# Editing a Helical Minibinder Against a Microbacterium Protein

The starting design is a 90-residue minibinder that lays two helices against a mostly helical surface of its target, a Microbacterium protein of the polyketide cyclase / dehydrase and lipid transport family.

Target sequence, possibly one domain of the protein: MSEPSADPPVGIPVDSGAGGDDGVAIRVARSGGIAGMTRRWSVQPSGGEAAHWIVLVEQCPWDEKVPRDTGADRYSWRIEVRIRRERHEQVIPEEHLLGPWRALVDAVQEADAGTTRI

Starting binder: NEEEMERRLEALYREDLGVVAVKIRLQLEIGRILRRIRALRRAGGPGAAEEIARLRRRKAEIERENEVYSAILRAIRRQIRQVKQQHQQQ

This is the structural model for those sequences.
């Protein structure tokens, strides 16, 4: 069963030659709040699971500017992704963590359910 | 066996992405509502408070709907974990 895509894929990088394939790595950090603490989550999916994660990442609007919002006590989210040789990074205030950003962060937190403590 | 596990996981991941697509649509609508509320606050004028109240009510409805899909997604992801665990126990 196929579902039509709502958006076209974001640009394809120019392949510049041979290089190592590192697969997919995603890191999420939430910083701030009243205590000023940082929590981190990560996932490095293997083999056949990588395609699922690539879809989640590609749905995010990495090239859009995100407004800085108010509140020194608010959380801020840093999201870092490496897909093979591509890197994406965005910092998103808590109230803008919506849509594809929320979907990506939720998936990473669920997958990392045992590695963020201490 | 391994081929059956892969088919099961592919089906579950397909369901996962389908639910994610719905949730993304709902969350993007929430974002549009928030931007509209900010614009109304900046412009002010008669009727702005009534429109903001309407938009907040619609946002709450979308949030409730999104929570239902969150529960569905958690169940799908629990099944994915169970399939992977069962394979490793064999």
């Amino acid at each position: 069963m196929s579902e039509p895509s709502a958006d076209p894929p974001v640009g394809i990088p120019v392949d510049s030659g041979a290089g190592g394939d590192d697969g997919v790595a995603i890191r999420v950090a939430r910083s701030g709040g009243i205590a000023g603490m940082t929590r981190r989550w990560s996932v490095q999916p293997s083999g056949g699971e990588a395609a699922h994660w690539i879809v989640l990442v590609e749905q995010c609007p990495w090239d859009e500017k995100v407004p800085r919002d108010t509140g020194a006590d608010r959380y801020s989210w840093r999201i870092e992704v490496r897909i093979r040789r591509e890197r994406h990074e965005q910092v998103i205030p808590e109230e803008h963590l919506l849509g594809p950003w929320r979907a990506l962060v939720d998936a990473v937190q669920e997958a990392d359910a045992g590695t963020t403590r201490i | 066996n391994e081929e059956e596990m892969e088919r099961r996981l592919e089906a579950l991941y397909r369901e996962d992405l389908g639910v994610v697509a719905v949730k993304i649509r709902l969350q993007l609508e929430i974002g549009r509502i928030l931007r509209r509320i900010r614009a109304l606050r900046r412009a002010g004028g008669p009727g702005a408070a009534e429109e903001i109240a309407r938009l907040r009510r619609r946002k709450a409805e979308i949030e409730r709907e999104n929570e239902v899909y969150s529960a569905i997604l958690r169940a799908i992801r629990r099944q994915i974990r169970q399939v992977k665990q069962q394979h490793q126990q064999q």

On the binder's first helix, Y13 and D16 hydrogen-bond to target E49 and H52, respectively. Binder L17 and V20 cover target L56, while binder I24, Q27 and L28 gather around target G99. On the second helix, R77 lies against target A107 and E110, and binder R81 and K84 form salt bridges with target E110 and E49.

All structures and binding outcomes here are computed, not measured. Each mutant is made from the baseline, the best design so far, and compared with it.

## Mutant 1: Position 28

With L to N at position 28, predicted affinity sinks below the baseline. The leucine rests against target G99 and P100, whereas the mutant cannot be placed reliably on the target. In this design, a smaller, polar side chain may give up nonpolar contact that the interface needs. The edit is dropped.

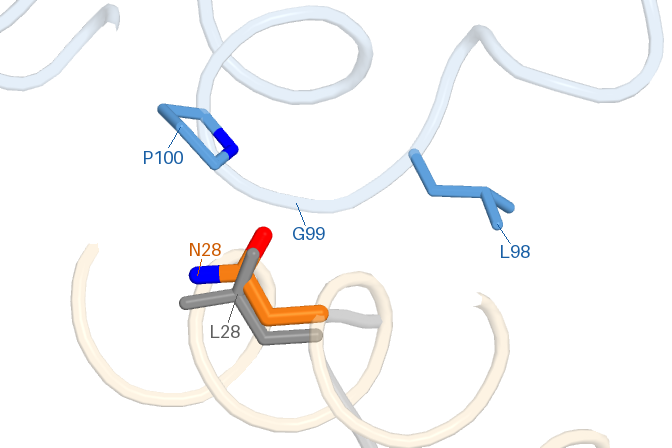
L to N at position 28, overlaid on the baseline pose, with the old side chain gray, the new one orange, and target L98, G99 and P100 blue. Throughout, dashed lines are the polar contacts of just the one model drawn; some don't hold up in repeat predictions, and the text doesn't count them.

## Mutant 2: Positions 13, 77 and 84

In the presence of Y to M at position 13, R to E at position 77 and K to E at position 84, modelled binding appears diminished. In the baseline, Y13 and K84 both engage target E49, and R77 meets target E110. The mutant has no dependable pose. Placing acids near two target glutamates plausibly causes repulsion, although no single edit can be blamed. None is kept.

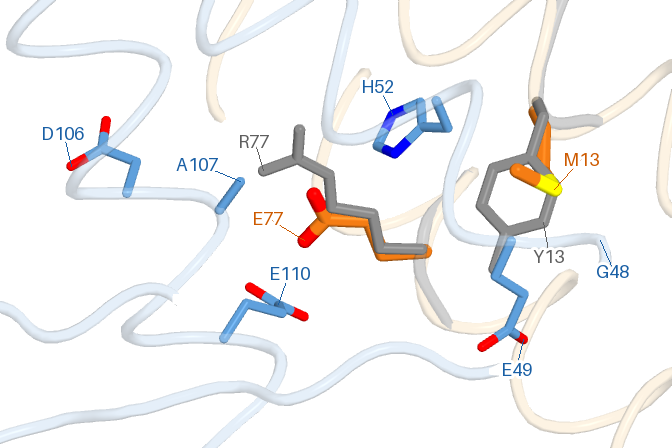
R to E at position 77 and Y to M at position 13, overlaid on the baseline pose near target E49, H52, A107 and E110.

## Mutant 3: Positions 13, 27 and 77

Together, Y to L at position 13, Q to Y at position 27 and R to F at position 77 are expected to raise affinity. Binder L13 loses the tyrosine's hydrogen bond but stays against target E49 and H52. Binder Y27 keeps the glutamine's contacts with target G99 and R102, adds A103, and hydrogen-bonds to D106. Binder F77 trades target A107 for W53 and A111 while retaining E110.

Elsewhere, binder K23 gains a salt bridge to target D106, and binder L73 meets target A107. The new rings probably cover more nonpolar surface, but the three edits cannot be credited separately. All enter the baseline.

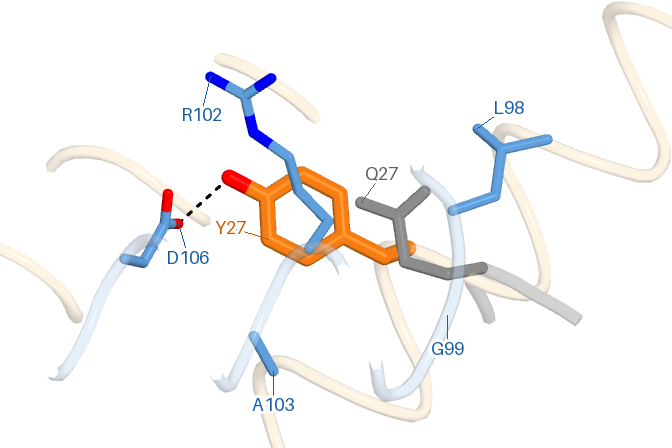
Q to Y at position 27, with target G99, R102, A103 and D106.

## Mutant 4: Positions 27, 30 and 73

The binder is changed by Y to L at position 27, I to V at position 30 and L to I at position 73. Severe impairment of predicted binding follows, with no trustworthy pose. Leucine cannot reproduce the tyrosine's hydrogen bond to target D106. That loss is a plausible cause, though the other edits also alter side chains touching target L98 and A107. The baseline stands.

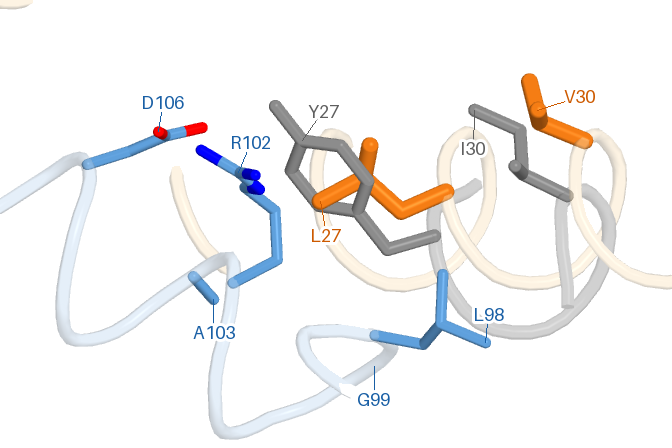
Y to L at position 27 and I to V at position 30, with target L98, G99, R102 and D106.

## Mutant 5: Position 28

With L to N at position 28 introduced into the current baseline, computed affinity rises sharply. Here the leucine contacts only target G99, and the asparagine just grazes G99 and P100. These contacts do not explain the gain.

The same edit is unfavorable in mutant 1, so its effect depends on the surrounding sequence. Perhaps the interface acquired in mutant 3 no longer needs the leucine, and a polar residue better suits its edge. N28 is carried forward.

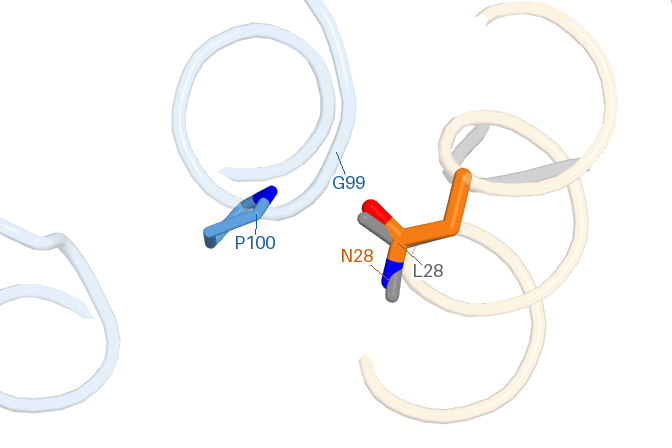
L to N at position 28, beside target G99 and P100.

## Mutant 6: Positions 13, 27 and 81

With L to G at position 13, Y to L at position 27 and R to N at position 81, predicted affinity sinks far below the baseline. The original side chains contact target E49 and H52, the patch around D106, and the backbone of G114, respectively. No reliable placement emerges for the mutant. Disturbing all three sites may be too costly, and glycine also tends to destabilize helices. The edits are discarded.

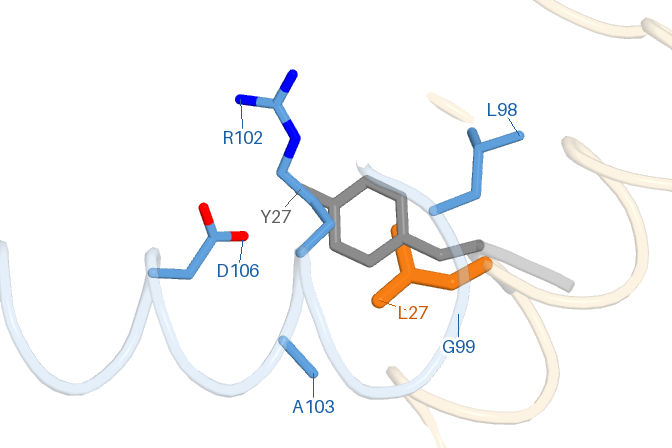
Y to L at position 27, superimposed on the baseline pose near target G99, R102, A103 and D106.

## Mutant 7: Position 27

In the presence of Y to D at position 27, modelled binding appears greatly diminished, and the binder's placement becomes uncertain. This single edit isolates the tyrosine's position. Aspartate lacks the ring that spans target G99, R102 and A103, and it would bring negative charge near target D106, where the tyrosine offers a hydrogen bond. Y27 stays.

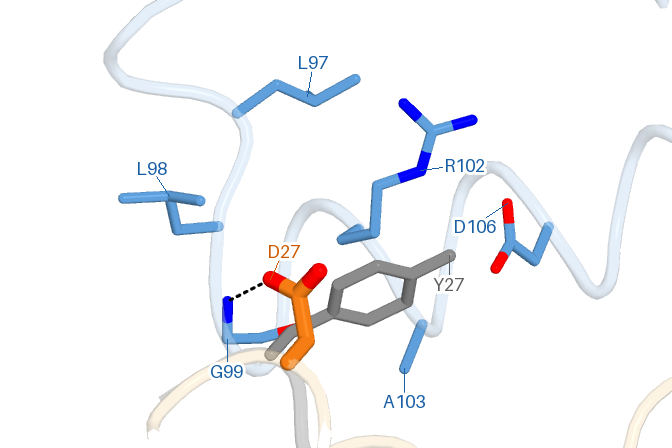
Y to D at position 27, with target G99, R102, A103 and D106.

## Mutant 8: Position 80

I to A at position 80 is expected to lower affinity sharply. The isoleucine only brushes target E49, yet the alanine mutant has no convincing pose. So slight a contact does not account for the result; the larger side chain may instead support the binder's own fold. The baseline keeps I80.

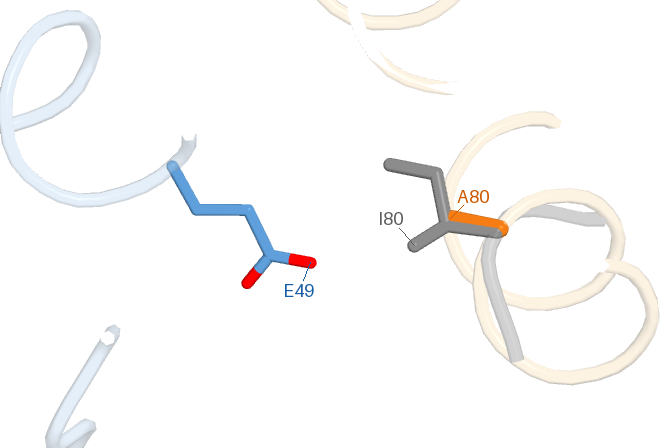
I to A at position 80, overlaid on the baseline pose beside target E49.

## Mutant 9: Position 27

The binder is changed by Y to E at position 27, and a large loss of predicted binding follows. No well-defined complex emerges. Glutamate reaches farther than aspartate, but it likewise lacks a ring and would face target D106 with a like charge. Extra length apparently cannot replace the tyrosine's chemistry, and the edit is dropped.

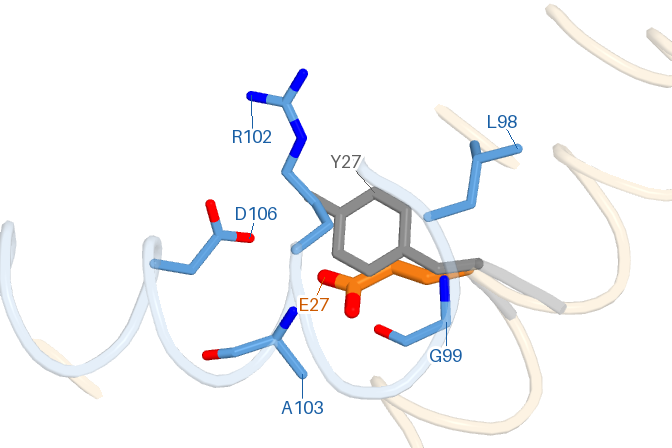
Y to E at position 27, set on the baseline pose with target G99, R102, A103 and D106.

## Mutant 10: Position 74

With R to K at position 74 introduced, computed affinity falls steeply. The arginine forms a salt bridge with target E110. Lysine still touches that glutamate but loses the bridge, despite carrying the same charge. Arginine's longer reach and broad guanidinium group probably fit the geometry better, so even a conservative edit can be costly. R74 remains.

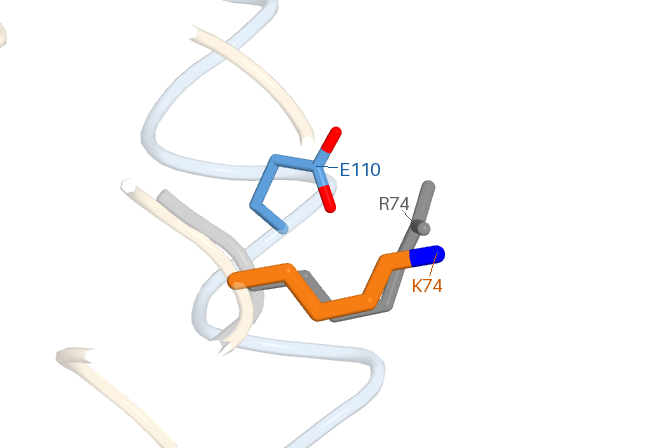
R to K at position 74, beside target E110.

## Mutant 11: Positions 17, 28 and 77

With L to F at position 17, N to F at position 28 and F to L at position 77, predicted affinity drops far below the baseline. The mutant cannot be positioned with confidence. New rings might crowd target H52 and V55, which binder L17 contacts, or target G99 and P100, which binder N28 skims. Meanwhile, the ring facing target W53 disappears. These effects cannot be separated, and no edit is kept.

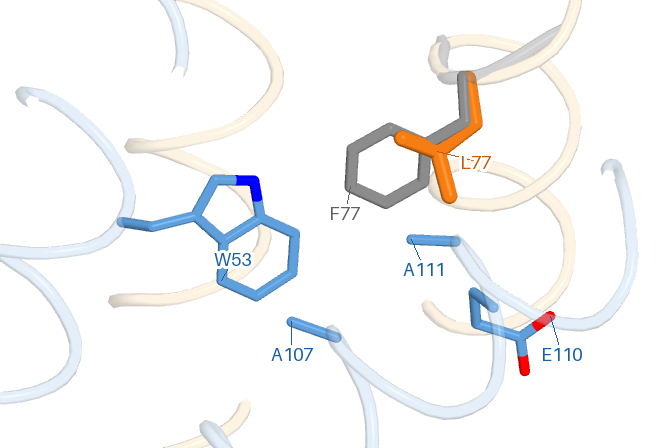
F to L at position 77, overlaid on the baseline pose near target W53, A107, E110 and A111.

## Mutant 12: Position 24

In the presence of I to W at position 24, modelled binding appears much weaker. The isoleucine fits against target Q59, P100 and A103, whereas the mutant finds no secure pose. Tryptophan is probably too bulky for this space and may hold the helix away from the target. I24 is retained.

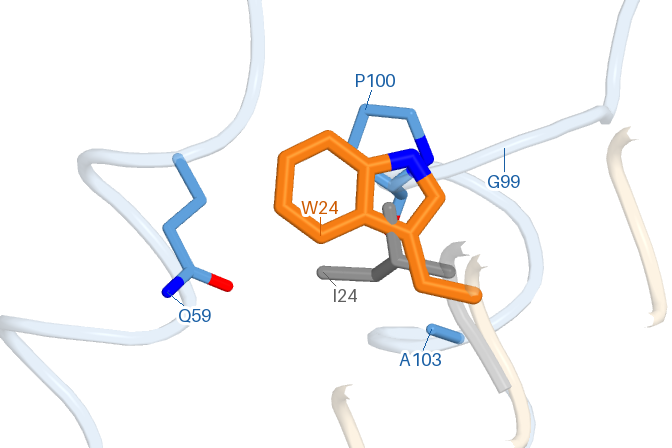
I to W at position 24, among target Q59, G99, P100 and A103.

## Mutant 13: Position 16

D to E at position 16 is expected to raise affinity. Although the aspartate hydrogen-bonds to target H52 in the starting design, it has no consistent partner in this baseline. Glutamate, one methylene longer, lightly touches target W53 and L56. Those contacts are a thin explanation, and glutamate's greater preference for helices may contribute. E16 joins the baseline.

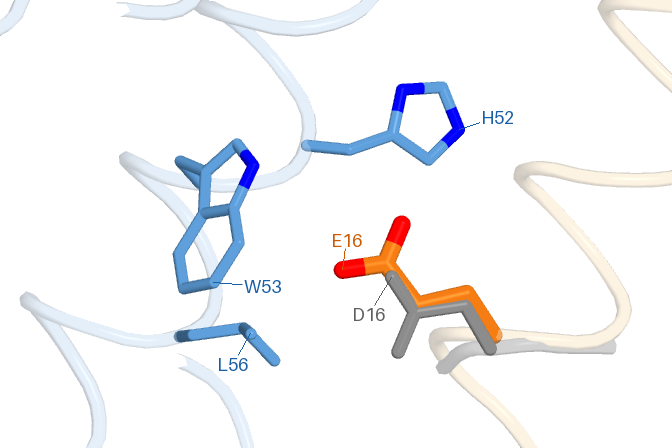
D to E at position 16, with target H52, W53 and L56.

## Mutant 14: Positions 13, 30 and 34

The binder is changed by L to A at position 13, I to L at position 30 and L to D at position 34. Predicted binding is badly impaired, leaving the pose unresolved. In the baseline, L13 lies against target E49 and H52, while binder L34 and, marginally, I30 touch target L98. Shrinking one leucine and replacing another with an acid may weaken both ends of this helix's contact surface. The baseline is unchanged.

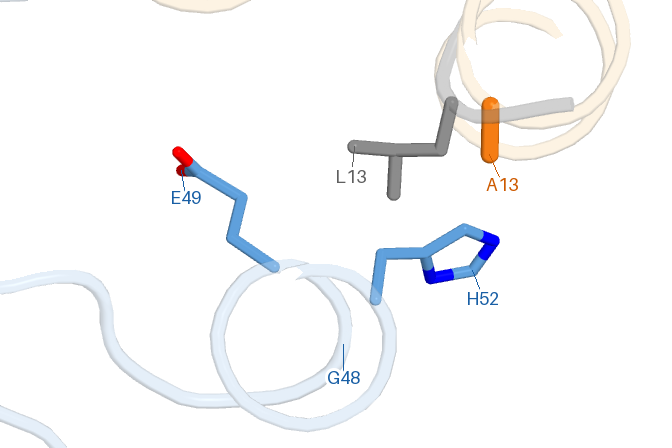
L to A at position 13, superimposed on the baseline pose near target G48, E49 and H52.

## Mutant 15: Position 77

With F to V at position 77 introduced, computed affinity falls. Phenylalanine reaches target W53, E110 and A111, while valine keeps only E110. Binder L34, S70 and L73 also lose their contacts with target L98, E110 and A107, although binder E16 gains a hydrogen bond to target H52. The spread of changes suggests that the ring helps seat the whole binder. F77 stays.

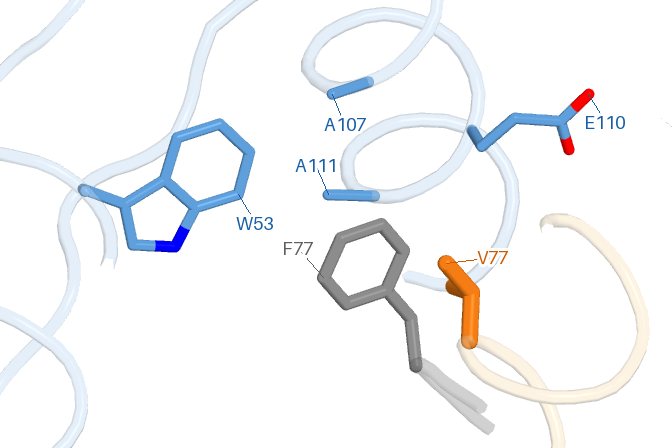
F to V at position 77, with target W53, A107, E110 and A111.

## Mutant 16: Position 73

With L to E at position 73, predicted affinity rises above the baseline. Both side chains lie against target A107 and E110. Binder E16 and I24 gain contacts with target H52 and G99, while binder L17, L34 and S70 lose theirs with target L56, L98 and E110. This exchange does not clearly explain the gain, especially with a new acid beside target E110, though the binder may settle a little differently. E73 is kept.

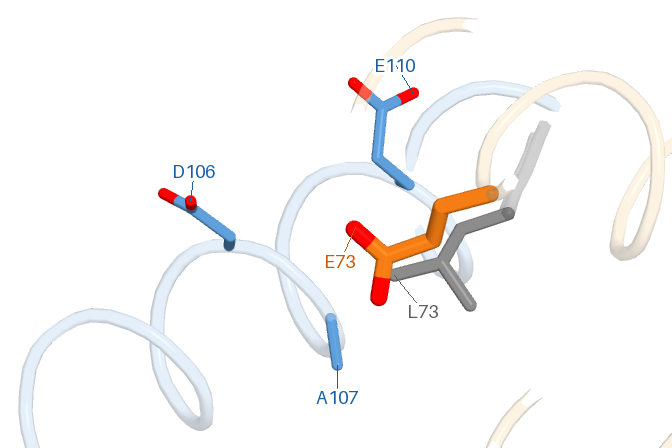
L to E at position 73, with target D106, A107 and E110.

## The final design

Mutant 16 is the best design overall, with a confidently modelled interface and predicted binding far better than at the start. It differs from the starting binder in carrying L13, E16, Y27, N28, E73 and F77.

Final binder: NEEEMERRLEALLREELGVVAVKIRLYNEIGRILRRIRALRRAGGPGAAEEIARLRRRKAEIERENEVYSAIERAIFRQIRQVKQQHQQQ

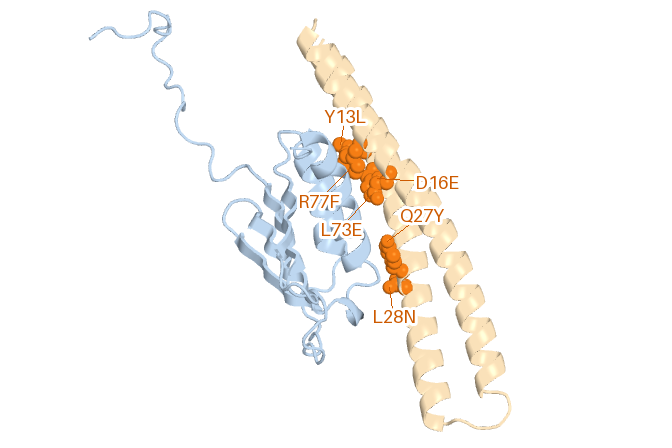
The final complex, with the target pale blue, the binder pale orange, and side chains that differ from the start as orange spheres.

## What this target wants from a binder

The predictions favor an aromatic residue on each binder helix: tyrosine at position 27, covering target G99, R102 and A103 and hydrogen-bonding to D106, and phenylalanine at position 77, reaching target W53 and A111. Moderately sized aliphatic residues at binder positions 13, 17, 20 and 24 complete the contact face. Binder K23, R74 and K84 pair with target D106, E110 and E49, and arginine is strongly preferred to lysine at position 74.

The models also favor glutamate at binder positions 16 and 73 and isoleucine over alanine at position 80. Asparagine is preferred at position 28 in the design carrying L13, Y27 and F77, but not in the starting one.

They disfavor an acid at binder position 27, tryptophan's bulk at position 24 and a small side chain at position 77. Combined edits suggest, less directly, avoiding very small residues at position 13 and acids at positions 34, 77 and 84.